The target is an NYN domain-containing protein from Hyphomicrobiales.

Target sequence: MSDVINAVGLPAAHGGLGAAVSLRAAVYIDGFNLYHAVDNLGVPHLKWVNYDALSKRIIRRDETLVRVVWCTAVNTKNVAKMLRWREFRKAQLSVGVVCAEGHFVEEPRRCHDGHDYLHPTEKAGDVNLAIHLISDAHMDRFDVAYLVTADSDQVATAKMFRERFHDKQIISVAPPGRSHSKEILPHVHDTRSIEQATIEACQFEGAVIIVNGERVAKRPPQYAPPEPAAVQISN

Starting binder: SDLYDDDDDRSSANRRENMRDFMEFLEGAFALPERSGTNRPFEYALELFLDGRDPGLTLGERMRRIIREAAAQDALDRRRGLH

Predicted starting complex, target first:
Amino acid sequence: MSDVINAVGLPAAHGGLGAAVSLRAAVYIDGFNLYHAVDNLGVPHLKWVNYDALSKRIIRRDETLVRVVWCTAVNTKNVAKMLRWREFRKAQLSVGVVCAEGHFVEEPRRCHDGHDYLHPTEKAGDVNLAIHLISDAHMDRFDVAYLVTADSDQVATAKMFRERFHDKQIISVAPPGRSHSKEILPHVHDTRSIEQATIEACQFEGAVIIVNGERVAKRPPQYAPPEPAAVQISN
Amino acid sequence: SDLYDDDDDRSSANRRENMRDFMEFLEGAFALPERSGTNRPFEYALELFLDGRDPGLTLGERMRRIIREAAAQDALDRRRGLH
Repeated sequence: MSDVINAVGLPAAHGGLGAAVSLRAAVYIDGFNLYHAVDNLGVPHLKWVNYDALSKRIIRRDETLVRVVWCTAVNTKNVAKMLRWREFRKAQLSVGVVCAEGHFVEEPRRCHDGHDYLHPTEKAGDVNLAIHLISDAHMDRFDVAYLVTADSDQVATAKMFRERFHDKQIISVAPPGRSHSKEILPHVHDTRSIEQATIEACQFEGAVIIVNGERVAKRPPQYAPPEPAAVQISN
Repeated sequence: SDLYDDDDDRSSANRRENMRDFMEFLEGAFALPERSGTNRPFEYALELFLDGRDPGLTLGERMRRIIREAAAQDALDRRRGLH
């Protein structure tokens, strides 16, 4: 089963009019896992990845990308990290990526001026990917799900998906430099791996992202490509 | 990492516990009677979960309360013929 890539092939009933039967593909990204894998490549500028472009490279050529969900839960007191995350988030939003920041369990904390406020905790972020993938499957928003993670945290998600959605496919996608979780393999229909060259081809272009004449995000300086090898590839 | 705070082993254990609790929630939601039309208890349970209006509860307590509420609403709707 996992070695049958072409099992999700389109029928040839219309003699080359396959657009009428194109499978809908959705990509679910474990944000921490993917970012850490790219970071481990040791090339800082590669971390400025366009997840929409990457997803288009991940899915099969005869599939239509209908949804990219980037599951991320960043809760840091480090201002520099927070600001970098905000720019990265704005970049992803600009290309239609859904930013799933988690389903936080709020925890009371006290402000310096004496007012209580609720502080989100990362506990709800762990189920973030599962809720979006399973909910989207239940709502029939895709035919094929691509699960981008090397972590075994999502084995339970794949198992439930297989038990509940017999008419749909789930595919494990290993981030660059990582192996698939051995525990997930019996519960997916197929596997794919992201190569470093694919990451290199899927960068946001330039230091500033502009949409409809407006600046929507700025690349943090630490992700700037080195000179003079600064030919950037983006959508 | 320059984007994420890295956590220790305790954080990994918390992630596994949260995922286990969530799978129990989904099993409970899927066990709700499936009905056609606009009365979909599973979808109602998911909407309540995503609304996030249960302050003061742990994630597991919140999930269990949501399943009880959705089941109660479905039973009420059946008695009133709303399906």

All structures and binding effects described here come from computational predictions, not measurements.

## Mutant 1: position 30

Problem: Phe30, in the binder's first helix, rests against target Ile134, Met160 and Arg164. What does p.Phe30Gln do?

Solution: It underperforms in silico, so the starting binder remains the working design. No reliable binding pose emerges; a polar amide probably replaces the ring poorly on this largely hydrophobic patch.

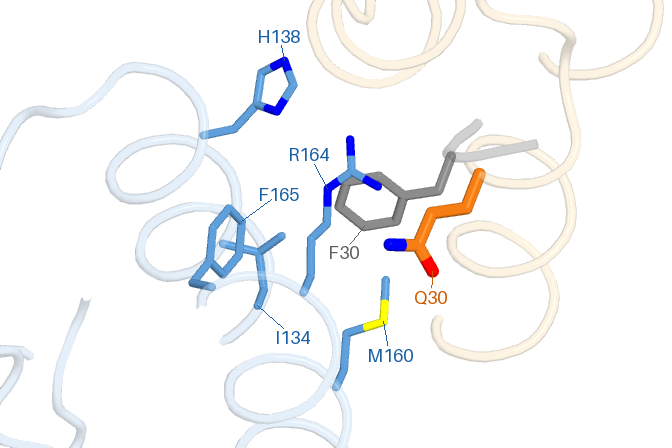
The p.Phe30Gln site, with the old side chain gray, the new one orange and target residues, including Ile134, Met160 and Arg164, blue. Dashes in these pictures mark polar contacts in a single prediction; the text follows the consensus of the predictions, so the two can differ.

## Mutant 2: positions 5 and 26

Problem: Binder Asp5 hydrogen-bonds to target Thr76 and pairs with Lys81, while binder Leu26 touches target Ile134 and Met160. How do p.Asp5Glu and p.Leu26Tyr fare together?

Solution: The calculation disfavors the pair. The binder cannot be placed with confidence, so either larger side chain could be responsible.

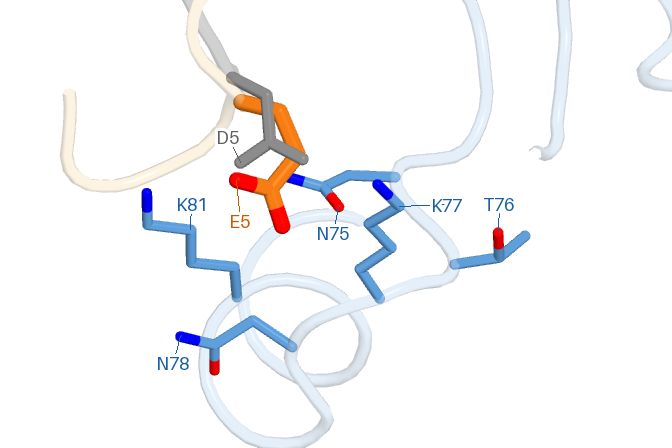
Substitution p.Asp5Glu beside target Thr76 and Lys81.

## Mutant 3: positions 27 and 49

Problem: Binder Glu27 touches target Met160 and forms a salt bridge with Arg164, close to the like-charged Glu163. Binder Phe49 meets target Ile131. What follows from p.Glu27Trp with p.Phe49Asn?

Solution: Predicted binding is weaker. The tryptophan lies against the same target residues without a salt bridge. The asparagine only grazes the target, and binder Leu50 also leaves target Ile131. Lost charge pairing or lost hydrophobic cover could explain the result.

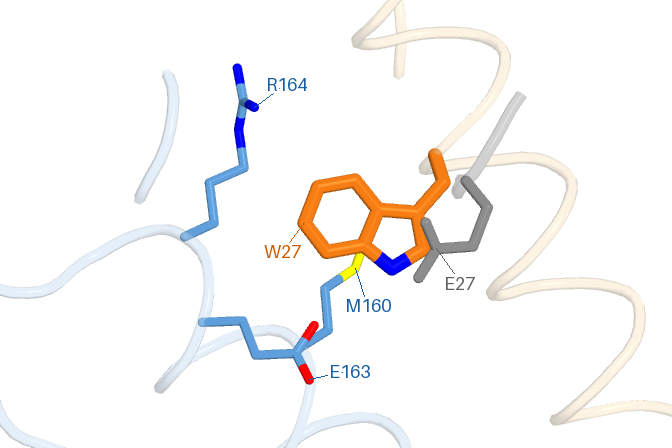
Substitution p.Glu27Trp with target Met160, Glu163 and Arg164.

## Mutant 4: position 2

Problem: Asp2, in the binder's N-terminal loop, forms a salt bridge with target Lys47 and hydrogen bonds with Tyr35 and Tyr223. Does p.Asp2Ser matter?

Solution: Predicted binding is about the same, and Asp2 stays. Serine gives up those bonds but touches target Tyr35 and keeps a backbone hydrogen bond to Arg84. New contacts from binder Ser1 may compensate.

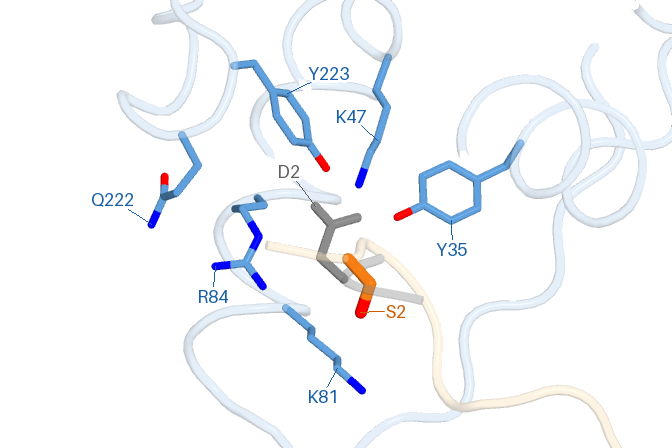
Substitution p.Asp2Ser among target Tyr35, Lys47, Arg84 and Tyr223.

## Mutant 5: positions 15 and 19

Problem: In the first helix, binder Arg15 touches target Asp126 and pairs with Asp153, while binder Met19 covers target Val127 and Ala130. What happens with p.Arg15Gly plus p.Met19Arg?

Solution: The predicted effect is negative. Binder Arg19 takes over the salt bridge, and Gly15 hardly reaches the target. Losing methionine's hydrophobic contacts may be costly, or glycine may loosen the helix.

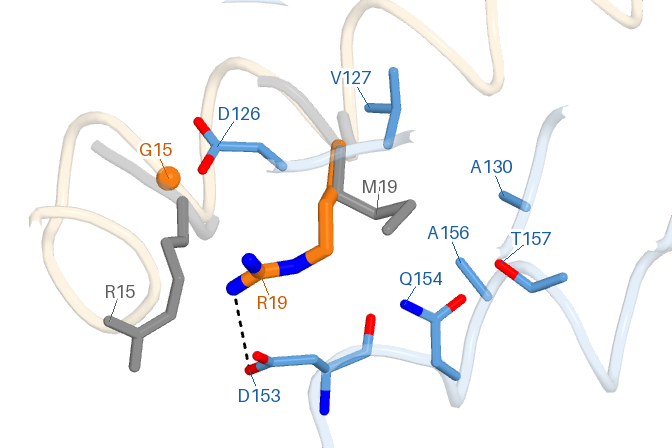
Substitutions p.Arg15Gly and p.Met19Arg near target Asp126, Val127, Ala130 and Asp153.

## Mutant 6: position 6

Problem: Binder loop residue Asp6 only brushes target Phe32. What does p.Asp6Leu change?

Solution: The calculation is indifferent, and the substitution is not kept. Leucine finds no lasting partner, so its hydrophobic surface probably goes unused.

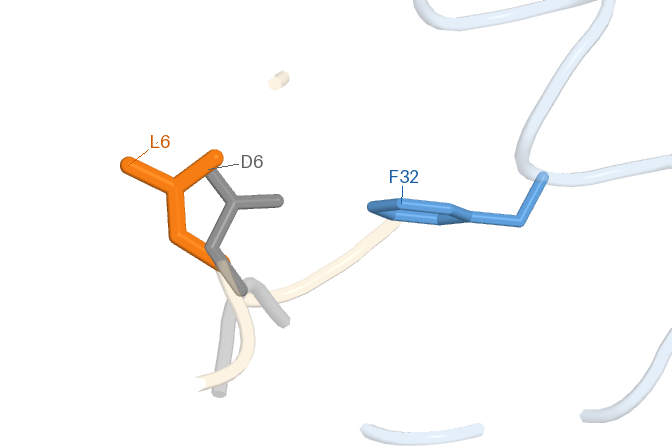
Substitution p.Asp6Leu near target Phe32.

## Mutant 7: position 15

Problem: Binder Arg15 meets the acidic target residues Asp126 and Asp153. How does p.Arg15Lys compare?

Solution: It performs comparably in silico, leaving the working design unchanged. Lysine touches both aspartates without the salt bridge, suggesting that this particular bond is dispensable.

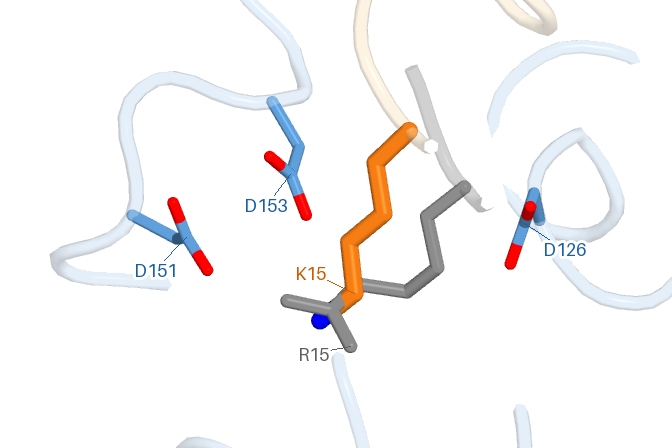
Substitution p.Arg15Lys with target Asp126, Asp151 and Asp153.

## Mutant 8: position 9

Problem: Binder loop residue Asp9 has no stable target contact. What comes of reversing its charge with p.Asp9Arg?

Solution: Predicted binding is stronger, and this becomes the working design. Arginine forms salt bridges with target Asp30 and Asp151 and leans on Phe32. Binder Arg10 also pairs with target Glu122 and Asp126. A positive charge plausibly suits these acidic surroundings better.

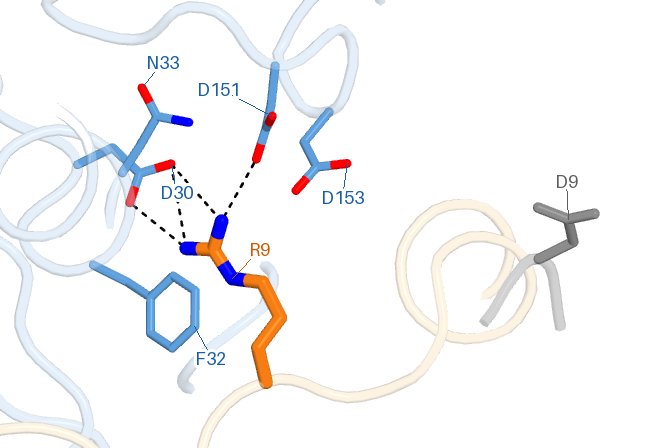
Substitution p.Asp9Arg near target Asp30, Phe32 and Asp151, with the old binder overlaid on the new pose.

## Mutant 9: position 2

Problem: Binder Asp2 still bonds with target Tyr35, Lys47 and Tyr223. What should we expect from p.Asp2Ile?

Solution: It is disfavored by the calculation. Isoleucine touches target Arg84, Gln222 and Tyr223 but makes no side-chain polar bonds. Since serine is tolerated without them, the likelier trouble is a branched hydrophobic group in a polar site.

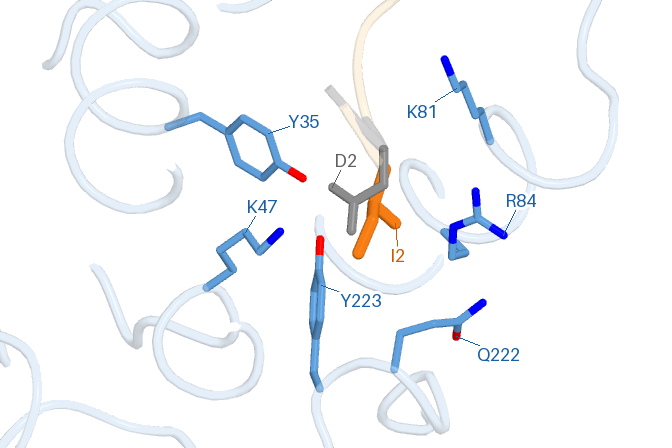
Substitution p.Asp2Ile among target Lys47, Arg84, Gln222 and Tyr223.

## Mutant 10: position 9

Problem: Binder Arg9 pairs with target Asp30 and Asp151 and touches Phe32. Where does p.Arg9Tyr lead?

Solution: This substitution is expected to hurt, so Arg9 stays. Tyrosine holds no steady contact, and the missing salt bridges probably account for the decline.

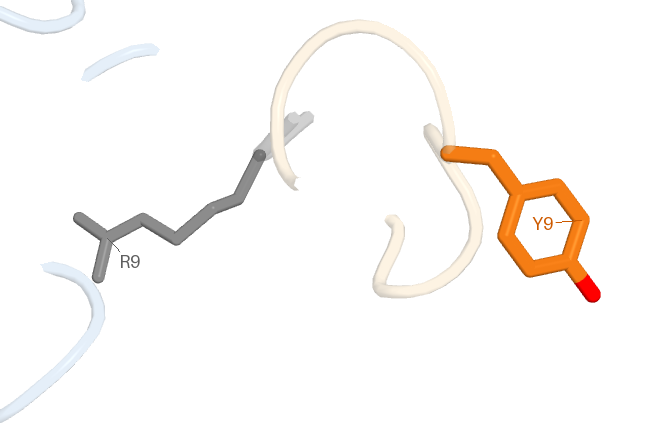
Substitution p.Arg9Tyr, with the old binder overlaid on the new pose and no target residue close enough to draw.

## Mutant 11: positions 3 and 26

Problem: Binder Leu3 nestles among target Tyr35, Arg84, Trp85 and Phe88, while binder Leu26 meets target Ile134 and Met160. What about p.Leu3Tyr with p.Leu26Ile?

Solution: The mutant underperforms in silico. Tyrosine keeps its neighbors and adds a hydrogen bond to target Tyr223, but isoleucine loses target Ile134. That loss may matter, though the two substitutions cannot be separated.

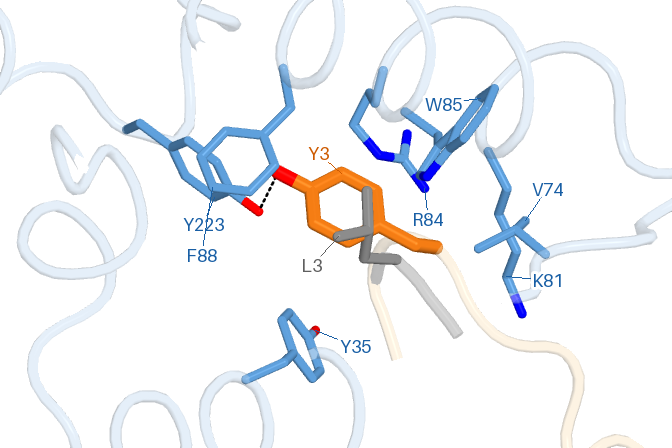
Substitution p.Leu3Tyr among target Tyr35, Trp85, Phe88 and Tyr223.

## Mutant 12: position 22

Problem: Phe22, in the binder's first helix, contacts target Val127, Ala130 and Ile131. What is the effect of p.Phe22Thr?

Solution: Predicted binding is far stronger, giving a new working design. Threonine retains only target Ile131. Binder Met19, Phe25 and Asn39 gain contacts with target Asp126, Ile131 and His138, respectively, while some polar bonds disappear, including binder Arg9's bridge to target Asp30. Removing the bulky ring may let the helices settle better, although the contacts alone do not explain so large a gain.

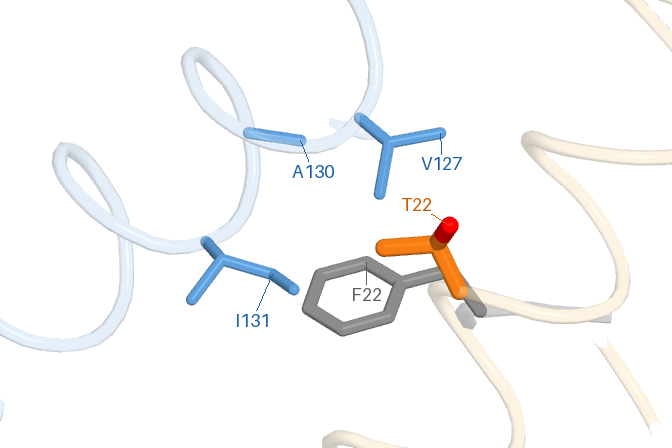
Substitution p.Phe22Thr beside target Val127, Ala130 and Ile131.

## Mutant 13: position 9

Problem: Binder Arg9 now touches only target Phe32. How does p.Arg9Ser fare?

Solution: The predicted effect is neutral, and Arg9 is retained. Serine makes no stable contact, but with arginine's salt bridges already gone, there is presumably little to lose.

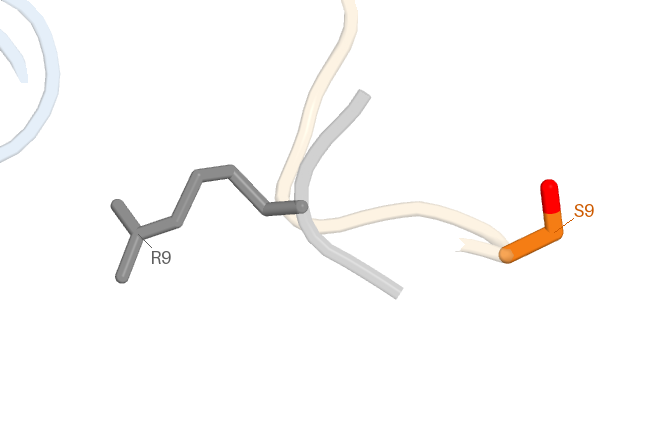
Substitution p.Arg9Ser, with the old binder overlaid on the new pose and no target residue within drawing range.

## Mutant 14: positions 33 and 46

Problem: Binder Pro33, in the first helix, has no steady target partner; Leu46, in the second, touches target Ser135. What do p.Pro33Ala and p.Leu46Val do together?

Solution: The calculation favors the pair, and both enter the working design. Valine contacts target Ile131 and Ser135, while alanine skims His138. Binder Glu34 gains a salt bridge to target Arg164, and binder Asn39 reaches target Met139. A more regular helix without proline, a better fit for valine, or both may contribute.

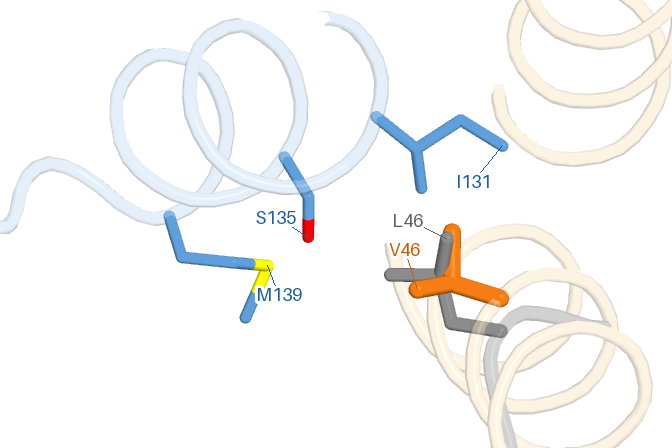
Substitution p.Leu46Val with target Ile131, Ser135 and Met139.

## Mutant 15: position 4

Problem: Binder loop residue Tyr4 lies against target Gly31, Phe32, Tyr35 and Val74 and hydrogen-bonds to Thr72. What does p.Tyr4Asn do?

Solution: Predicted binding is essentially unchanged, and Tyr4 stays. Asparagine retains only target Phe32, and binder Asp2 and Leu3 also lose interactions. The contacts do not explain this tolerance.

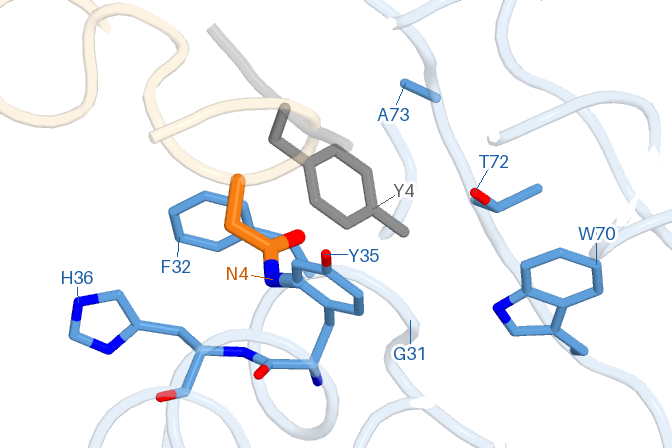
Substitution p.Tyr4Asn among target Gly31, Phe32, Tyr35 and Thr72.

## What the predictions favor

The best design carries p.Asp9Arg, p.Phe22Thr, p.Pro33Ala and p.Leu46Val. It far outperforms the start in silico, with a confidently predicted interface.

Final binder: SDLYDDDDRRSSANRRENMRDTMEFLEGAFALAERSGTNRPFEYAVELFLDGRDPGLTLGERMRRIIREAAAQDALDRRRGLH

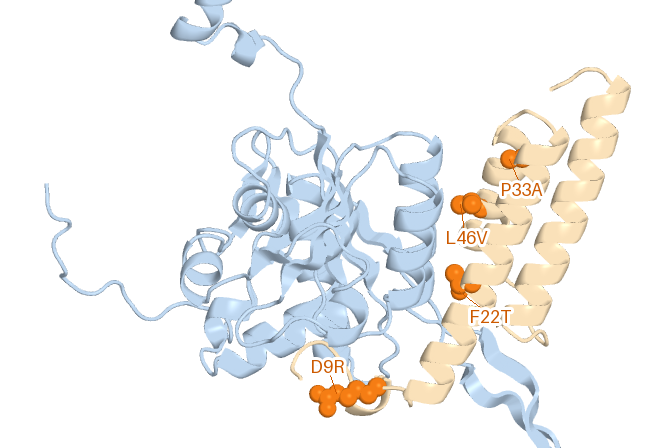
The whole final complex, with the target pale blue, the binder pale orange and side chains that differ from the start as orange spheres.

In the binder's N-terminal loop, the predictions favor a small polar residue over isoleucine at position 2, beside Leu3 in the target's aromatic pocket. Binder position 4 accepts tyrosine or asparagine. Arginine at position 9 appears useful when it reaches target Asp30 and Asp151.

Along the helices, the clearest predicted preference is threonine over phenylalanine at binder position 22, facing target Ile131. Ala33 and Val46 are favored as a pair. Hydrophobic binder residues Leu26, Phe30 and Phe49 cover the target surface around Ile131, Ile134 and Met160. At its edges, binder Glu27 and Glu34 pair with target Arg164, and binder position 15 can offer arginine or lysine to target Asp153.

The calculations argue against glutamine at binder position 30. Less certainly, because these substitutions come in pairs, they also discourage reshaping Leu26 or making Met19 or Phe49 polar.